The target was a bacterial Ig domain-containing protein from Streptomyces.

Target sequence: MQITALHDEDGDPNTPQDGYYADTTVAANAQSSSVSYQVNKKKVKAGDILTVQDKVTLPKGVERAGTEVFLQTYWDSEYHVKTTTEDDGFFVLSVRVSREGDTFRLRTAPTDLYVAGTDQPLPITNTSLPRT

Starting nanobody: QVQLQESGGGLVQAGGSLRLSCAASGTLDNVLMLGWYRQAPGKERELVAGIIEGFPPVYADSVKGRFTISRDNAKNTVYLQMNSLKPEDTAVYYCAVMRIGGGPYVNSTPYWGQGTQVTVSS

Structure prediction before any mutation:
Amino acid sequence: MQITALHDEDGDPNTPQDGYYADTTVAANAQSSSVSYQVNKKKVKAGDILTVQDKVTLPKGVERAGTEVFLQTYWDSEYHVKTTTEDDGFFVLSVRVSREGDTFRLRTAPTDLYVAGTDQPLPITNTSLPRT
Amino acid sequence: QVQLQESGGGLVQAGGSLRLSCAASGTLDNVLMLGWYRQAPGKERELVAGIIEGFPPVYADSVKGRFTISRDNAKNTVYLQMNSLKPEDTAVYYCAVMRIGGGPYVNSTPYWGQGTQVTVSS
Repeated sequence: MQITALHDEDGDPNTPQDGYYADTTVAANAQSSSVSYQVNKKKVKAGDILTVQDKVTLPKGVERAGTEVFLQTYWDSEYHVKTTTEDDGFFVLSVRVSREGDTFRLRTAPTDLYVAGTDQPLPITNTSLPRT
Repeated sequence: QVQLQESGGGLVQAGGSLRLSCAASGTLDNVLMLGWYRQAPGKERELVAGIIEGFPPVYADSVKGRFTISRDNAKNTVYLQMNSLKPEDTAVYYCAVMRIGGGPYVNSTPYWGQGTQVTVSS
């Protein structure tokens, strides 16, 4: 199943662009991949800059350049930012945290049909969220 | 807007050293990364080194241990010290600023300088 999601996010301080979040077919015997990350903050508030960086690791012999990395910042995964890794798997992403940012996940989308991407929760808490 | 001007390129023998400079003018707020990219003939442009606030400098695997990126805030200048140069380092080197992006498809596209040629002869 391929899911294409394009959505503008109304956000202070970020205005979302047309977003794309695609799920691609992966072979039944796909190899694993991983992502390592560092964050500049674990507790954030609206207006803070959250930066996430490090590397995507793919199985030996699989080209790492061009792997898409997504930083999800809201429960609706259509709201995200993305980048493409360098040749050695390096990536860096930043977002200005919105008041409504309640979910923080890092996802990867390798281009090789036989390599599964990863979906990694981030240990980020937004202290600007309303209490329930 | 930021404007970038590179200097310090040239011809050098293998094993030699060069220091590239990038003078930045204009506003440098909301910067994700200040860095150096390079593009050899027939190849795509690649990240060489970058300064990301809050993190150690990042280096391409091919240059680790030989190149050092640094910044002089007083002069608003970014440097790339290149030691133990190899013919494979021959490329146009670009200073770049990547700003914090807002779109779900795109980190900011780097803003590029004009580039400075580095040629390493054997």

Every structure and every gain or loss in binding described here was predicted, not measured.

The first mutant changed the nanobody's CDR3: P to G at position 104 and Y to F at position 105. The proline had rested on target Q17, and the tyrosine on target L6, D18 and K82, with a hydrogen bond to the G19 backbone. It scored about level with the start, which remained the working design. The nanobody shifted, its F105 meeting target H7, V81 and V95 and its G104 grazing target R96. New packing may have offset the lost contacts.

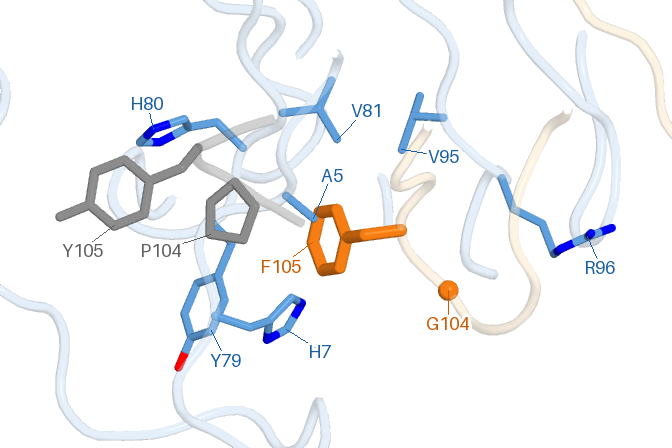
Y to F at position 105 and P to G at position 104, old in gray overlaid on new in orange, with target H7, V81, V95 and R96 in blue. The close-ups each come from a single predicted structure, whose polar contacts are dashed; only those that persist from model to model count as bonds in the text.

In CDR1, N to Q at position 30 accompanied L to D at position 32. The asparagine had brushed target R96, and the leucine had covered target V92. This mutant scored far below the working design and had no reliable placement. A carboxylate beside valine probably loses water without gaining a partner.

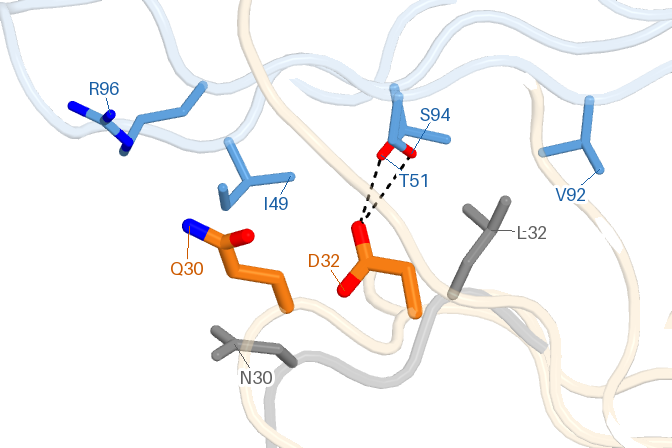
L to D at position 32 and N to Q at position 30, with target V92, S94 and R96.

Next, L to E at position 32 and Y to M at position 105 replaced the side chains on target V92 and on target L6, D18 and K82. The pair scored far below the working design, leaving its contacts uncertain. Charge against a nonpolar patch was again a suspect, as was the missing ring.

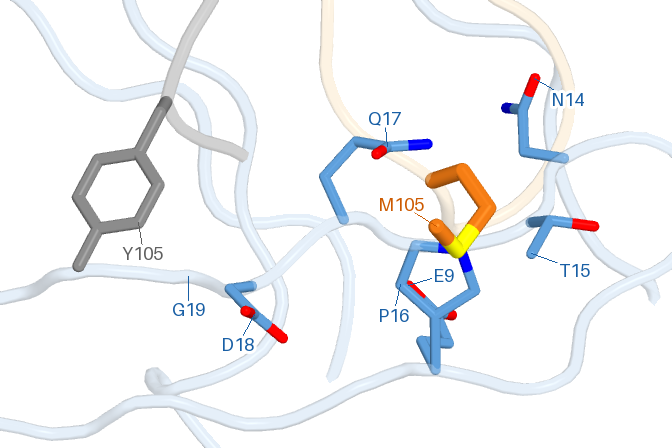
Y to M at position 105, overlaid on the earlier pose near target Q17, D18 and G19.

F to V at position 55 came with Y to H at position 105. The CDR2 phenylalanine had spanned target Q38, V39, N40, T51 and Q53, while the tyrosine bonded to target G19. Scoring far below the working design, the mutant found no dependable pose. Valine was probably too small to cover that surface.

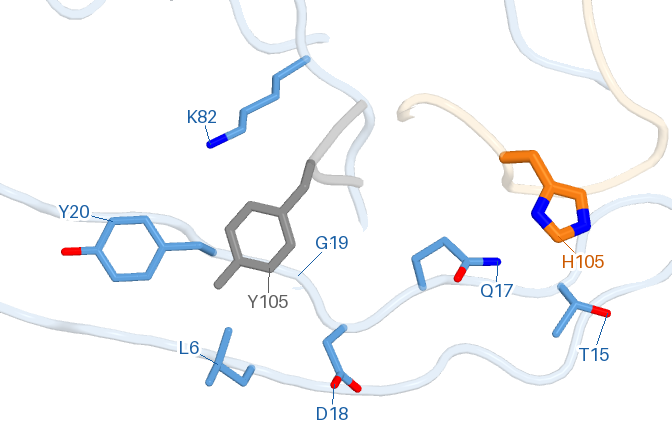
Y to H at position 105, overlaid on the earlier pose near target L6, D18 and K82.

Another mutant combined I to P at position 100 with G to K at position 103. The isoleucine had lain against target I49 and S94, and the glycine had skimmed target H80 and V81. It scored far below the working design, with no clear binding mode. Adding proline and removing glycine both restrict a backbone, so CDR3 may have been distorted.

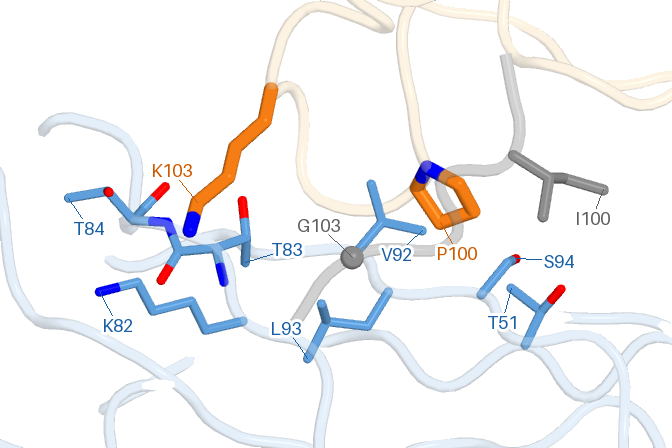
I to P at position 100 and G to K at position 103, overlaid on the earlier pose near target K82, V92 and S94.

Three changes came together: L to I at position 32, F to P at position 55 and Y to K at position 105. The old residues had touched target V92, the Q38 patch and the D18 region, respectively. The result scored far below the working design and could not be placed reliably. Losing two aromatic rings seemed a likelier cause than the conservative leucine swap.

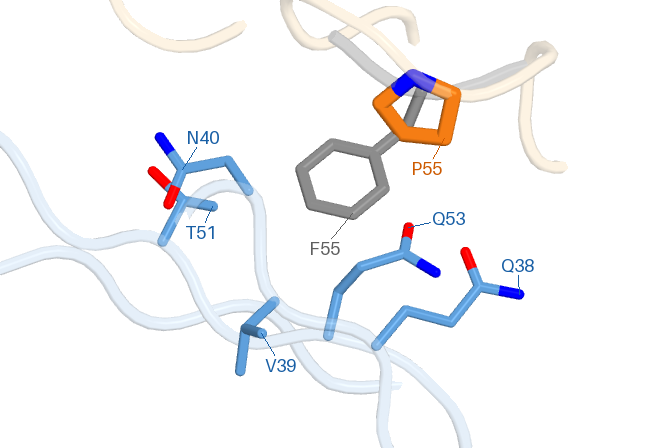
F to P at position 55, overlaid on the earlier pose near target Q38, N40 and Q53.

I to S at position 52 was paired with Y to R at position 59, both in CDR2. The isoleucine had pressed on target F90 and V92; the tyrosine had only grazed target D88. This scored far below the working design, without a settled pose. Small, polar serine probably left the hydrophobic pair poorly covered.

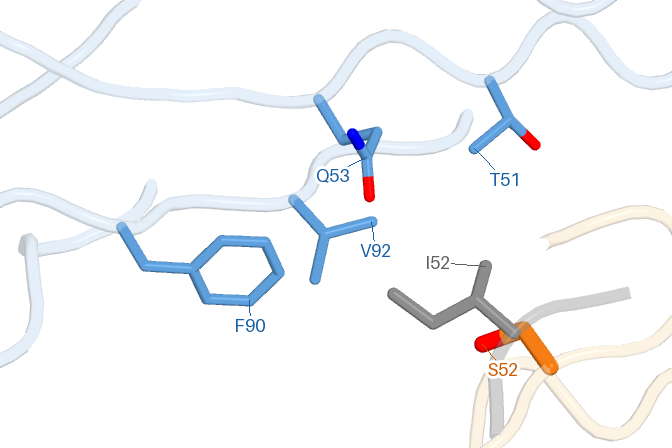
I to S at position 52, overlaid on the earlier pose near target F90 and V92.

The next mutant carried I to F at position 52, G to L at position 103 and N to G at position 107. The isoleucine had sat on target F90 and V92, the glycine lay near target H80 and V81, and the asparagine had no stable partner. It scored far below the working design. Its contacts were unresolved, but the larger side chains may have crowded the interface.

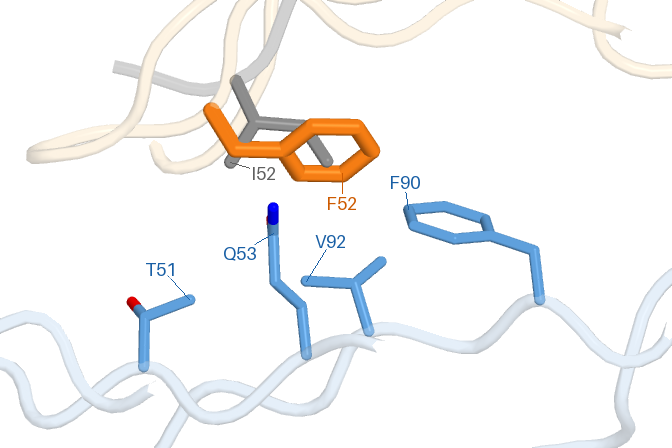
I to F at position 52, with target F90 and V92.

F to L at position 55 and Y to K at position 105 replaced the rings on the target's Q38 patch and D18 region. Together they scored far below the working design, and no trustworthy pose emerged. Leucine is hydrophobic but lacks a flat face, which may have mattered, though lysine could equally have been responsible.

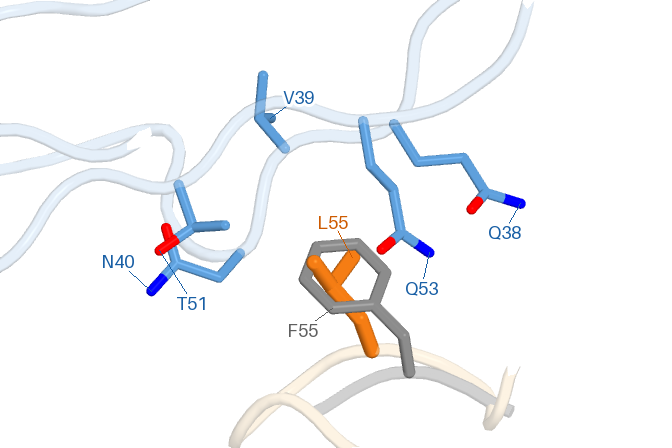
F to L at position 55, with target Q38, V39, N40, T51 and Q53.

Then came F to Y at position 55, G to L at position 103 and Y to I at position 105, at sites facing target Q38, H80 and D18, respectively. The mutant scored far below the working design, its placement uncertain. An added hydroxyl, a bulkier loop or the lost bond to target G19 could each have contributed.

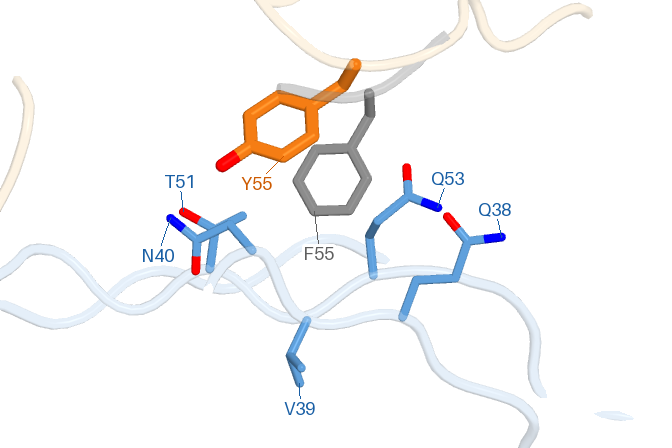
F to Y at position 55, overlaid on the earlier pose near target Q38, T51 and Q53.

V to L at position 58 joined Y to D at position 105. The valine had touched target F90, and the tyrosine target L6, D18 and K82. These changes scored far below the working design and gave no convincing complex. Aspartate may have been repelled by target D18, or leucine may have fitted poorly against target F90.

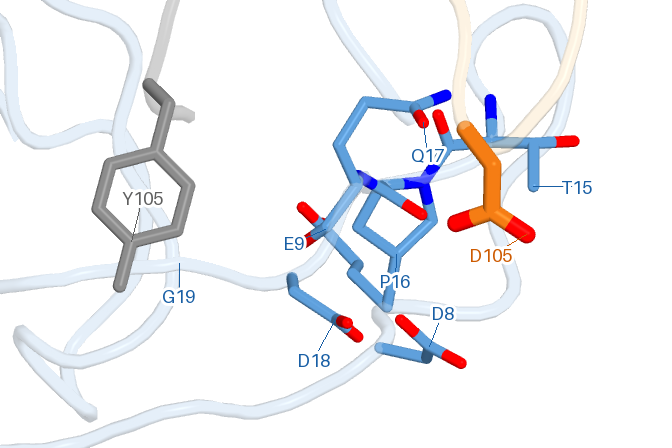
Y to D at position 105, overlaid on the earlier pose near target D8, E9 and D18.

R to L at position 99 was combined with P to K at position 104. The arginine had no stable partner, and the proline had rested on target Q17. This mutant scored above the working design, and both changes were kept. In a shifted pose, binder K104 lay against target Y79, while binder N107 met target L93 and hydrogen-bonded to the target's S94 backbone. Binder L99 made no lasting contact. Removing proline may have let CDR3 settle differently, although neither change was tested alone.

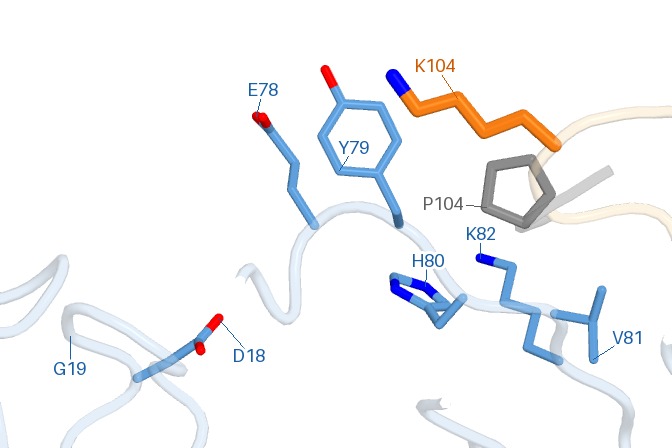
P to K at position 104, with target E78, Y79 and H80.

On this new background came F to Y at position 55 and Y to H at position 105. The phenylalanine still covered the target's Q38 patch, but the tyrosine now leaned on target H80. The pair scored far below the working design, with no dependable pose. Both sites stayed aromatic, suggesting that at least one needed more than just a ring.

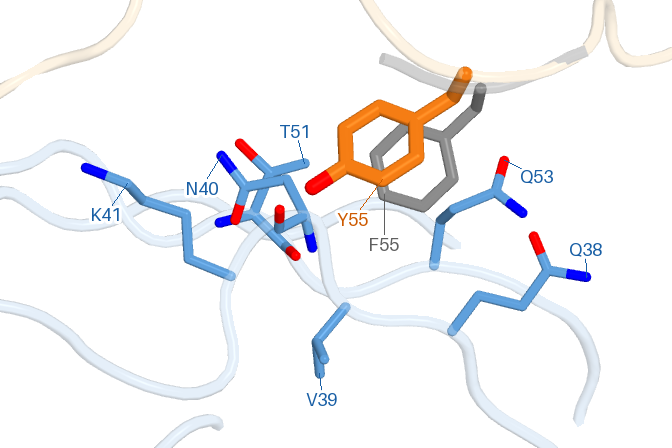
F to Y at position 55, overlaid on the earlier pose near target Q38, N40 and K41.

I to P at position 100 and Y to F at position 105 altered the residues on target I49 and S94 and on target H80. The mutant scored far below the working design, its contacts undefined. Since phenylalanine had been tolerated earlier, albeit in another pose, proline was the stronger suspect.

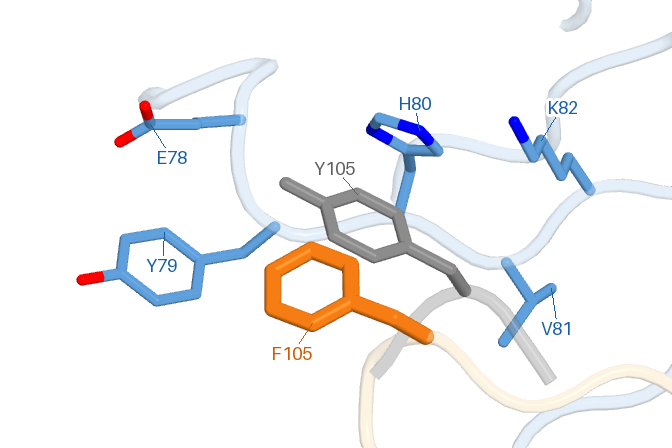
Y to F at position 105, overlaid on the earlier pose near target Y79, H80 and V81.

Another combination was F to Y at position 55, Y to H at position 59 and Y to L at position 105. The original residues had covered the target's Q38 patch, brushed its D88 and touched its H80, respectively. It scored far below the working design and lacked a clear placement. Every mutant with binder Y55 had fared badly, hinting at an unwelcome hydroxyl, but each had also lost binder Y105.

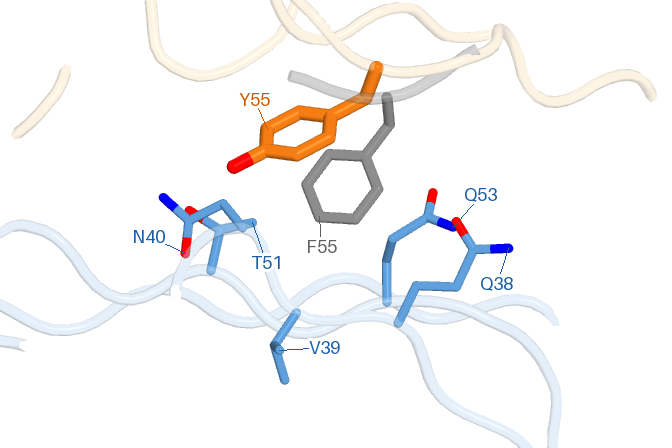
F to Y at position 55, overlaid on the earlier pose near target V39, T51 and Q53.

F to H at position 55 and K to N at position 104 replaced the partners of the target's Q38 patch and Y79. Scoring far below the working design, this mutant yielded no reliable contacts. Smaller, more polar side chains probably packed less well at one or both sites.

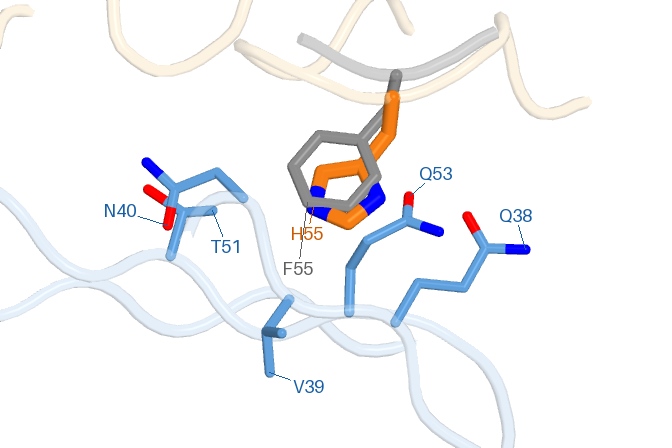
F to H at position 55, overlaid on the earlier pose near target Q38, V39 and N40.

L to I at position 32 came with G to D at position 54. The leucine had touched target V92, while the glycine had no regular partner. The mutant scored above the working design and replaced it. Binder I32 reached target S94 as well as V92, binder D54 met target N40, and binder E46 no longer sat near the like-charged target D87. The predicted gain plausibly came from widening the interface while keeping its hydrophobic contacts.

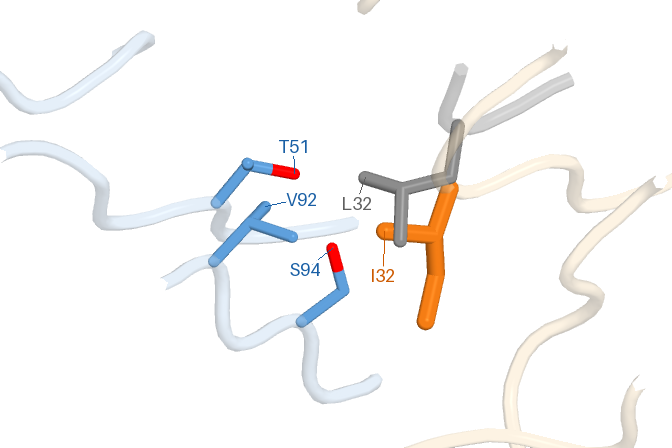
L to I at position 32, with target T51, V92 and S94.

E to P at position 53, I to R at position 100 and P to K at position 110 were made together. Only the isoleucine had held steady contacts, with target I49 and S94. The trio scored above the working design and was carried forward. The pose shifted, and binder R100 kept both contacts, added target V95 and hydrogen-bonded to target S94. Target E86 gained a salt bridge from binder K110 and a hydrogen bond from binder Y37, while binder P53 had no consistent partner.

Elsewhere, binder L47 lost a backbone hydrogen bond to target E86, and binder K104 left target Y79. One acidic pairing, binder D61 with target D88, gave way to another, binder E44 with target D87. The new polar bonds probably outweighed the losses, helped by arginine's ability to pack with its stem while bonding with its tip.

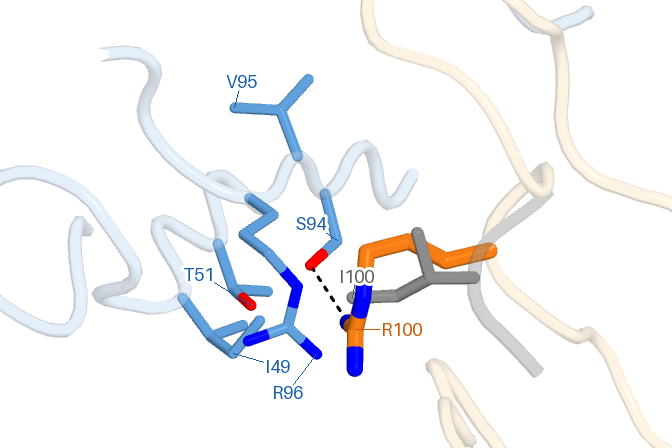
I to R at position 100, with target I49, S94 and V95.

That mutant was the best overall, scoring far above the start with a confidently predicted interface: QVQLQESGGGLVQAGGSLRLSCAASGTLDNVIMLGWYRQAPGKERELVAGIIPDFPPVYADSVKGRFTISRDNAKNTVYLQMNSLKPEDTAVYYCAVMLRGGGKYVNSTKYWGQGTQVTVSS

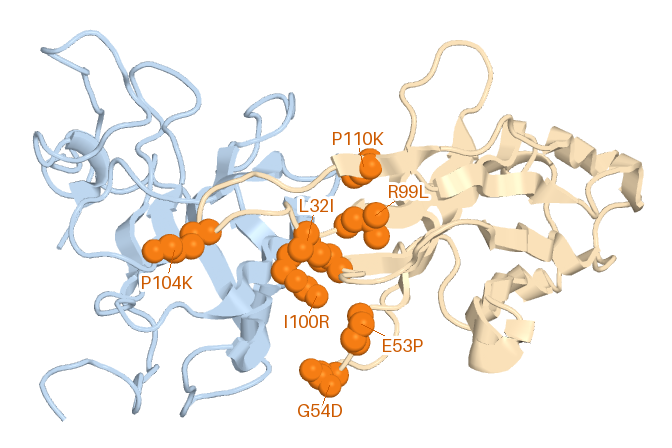
The whole final complex, with the target pale blue, the binder pale orange and side chains that differ from the start as orange spheres.

The predictions favored a hydrophobic center on target F90 and V92, supplied by binder I32, L47, I52, V58 and M98, with phenylalanine at position 55 spanning the target's Q38 patch. Around it, they favored matched polar partners: binder N30 for target R96, D54 for target N40, R100 for target S94, K104 for target E100, and Y37 and K110 for target E86. Binder Y105 ended against target Y74, Y79 and H80, and binder N107 bonded to the target's K82 backbone.

Because changes always came in groups, individual blame remained an inference. Still, the predictions argued against acids at binder position 32, serine or phenylalanine at 52, any tested replacement at 55, proline at 100, and giving up the six-membered ring at 105.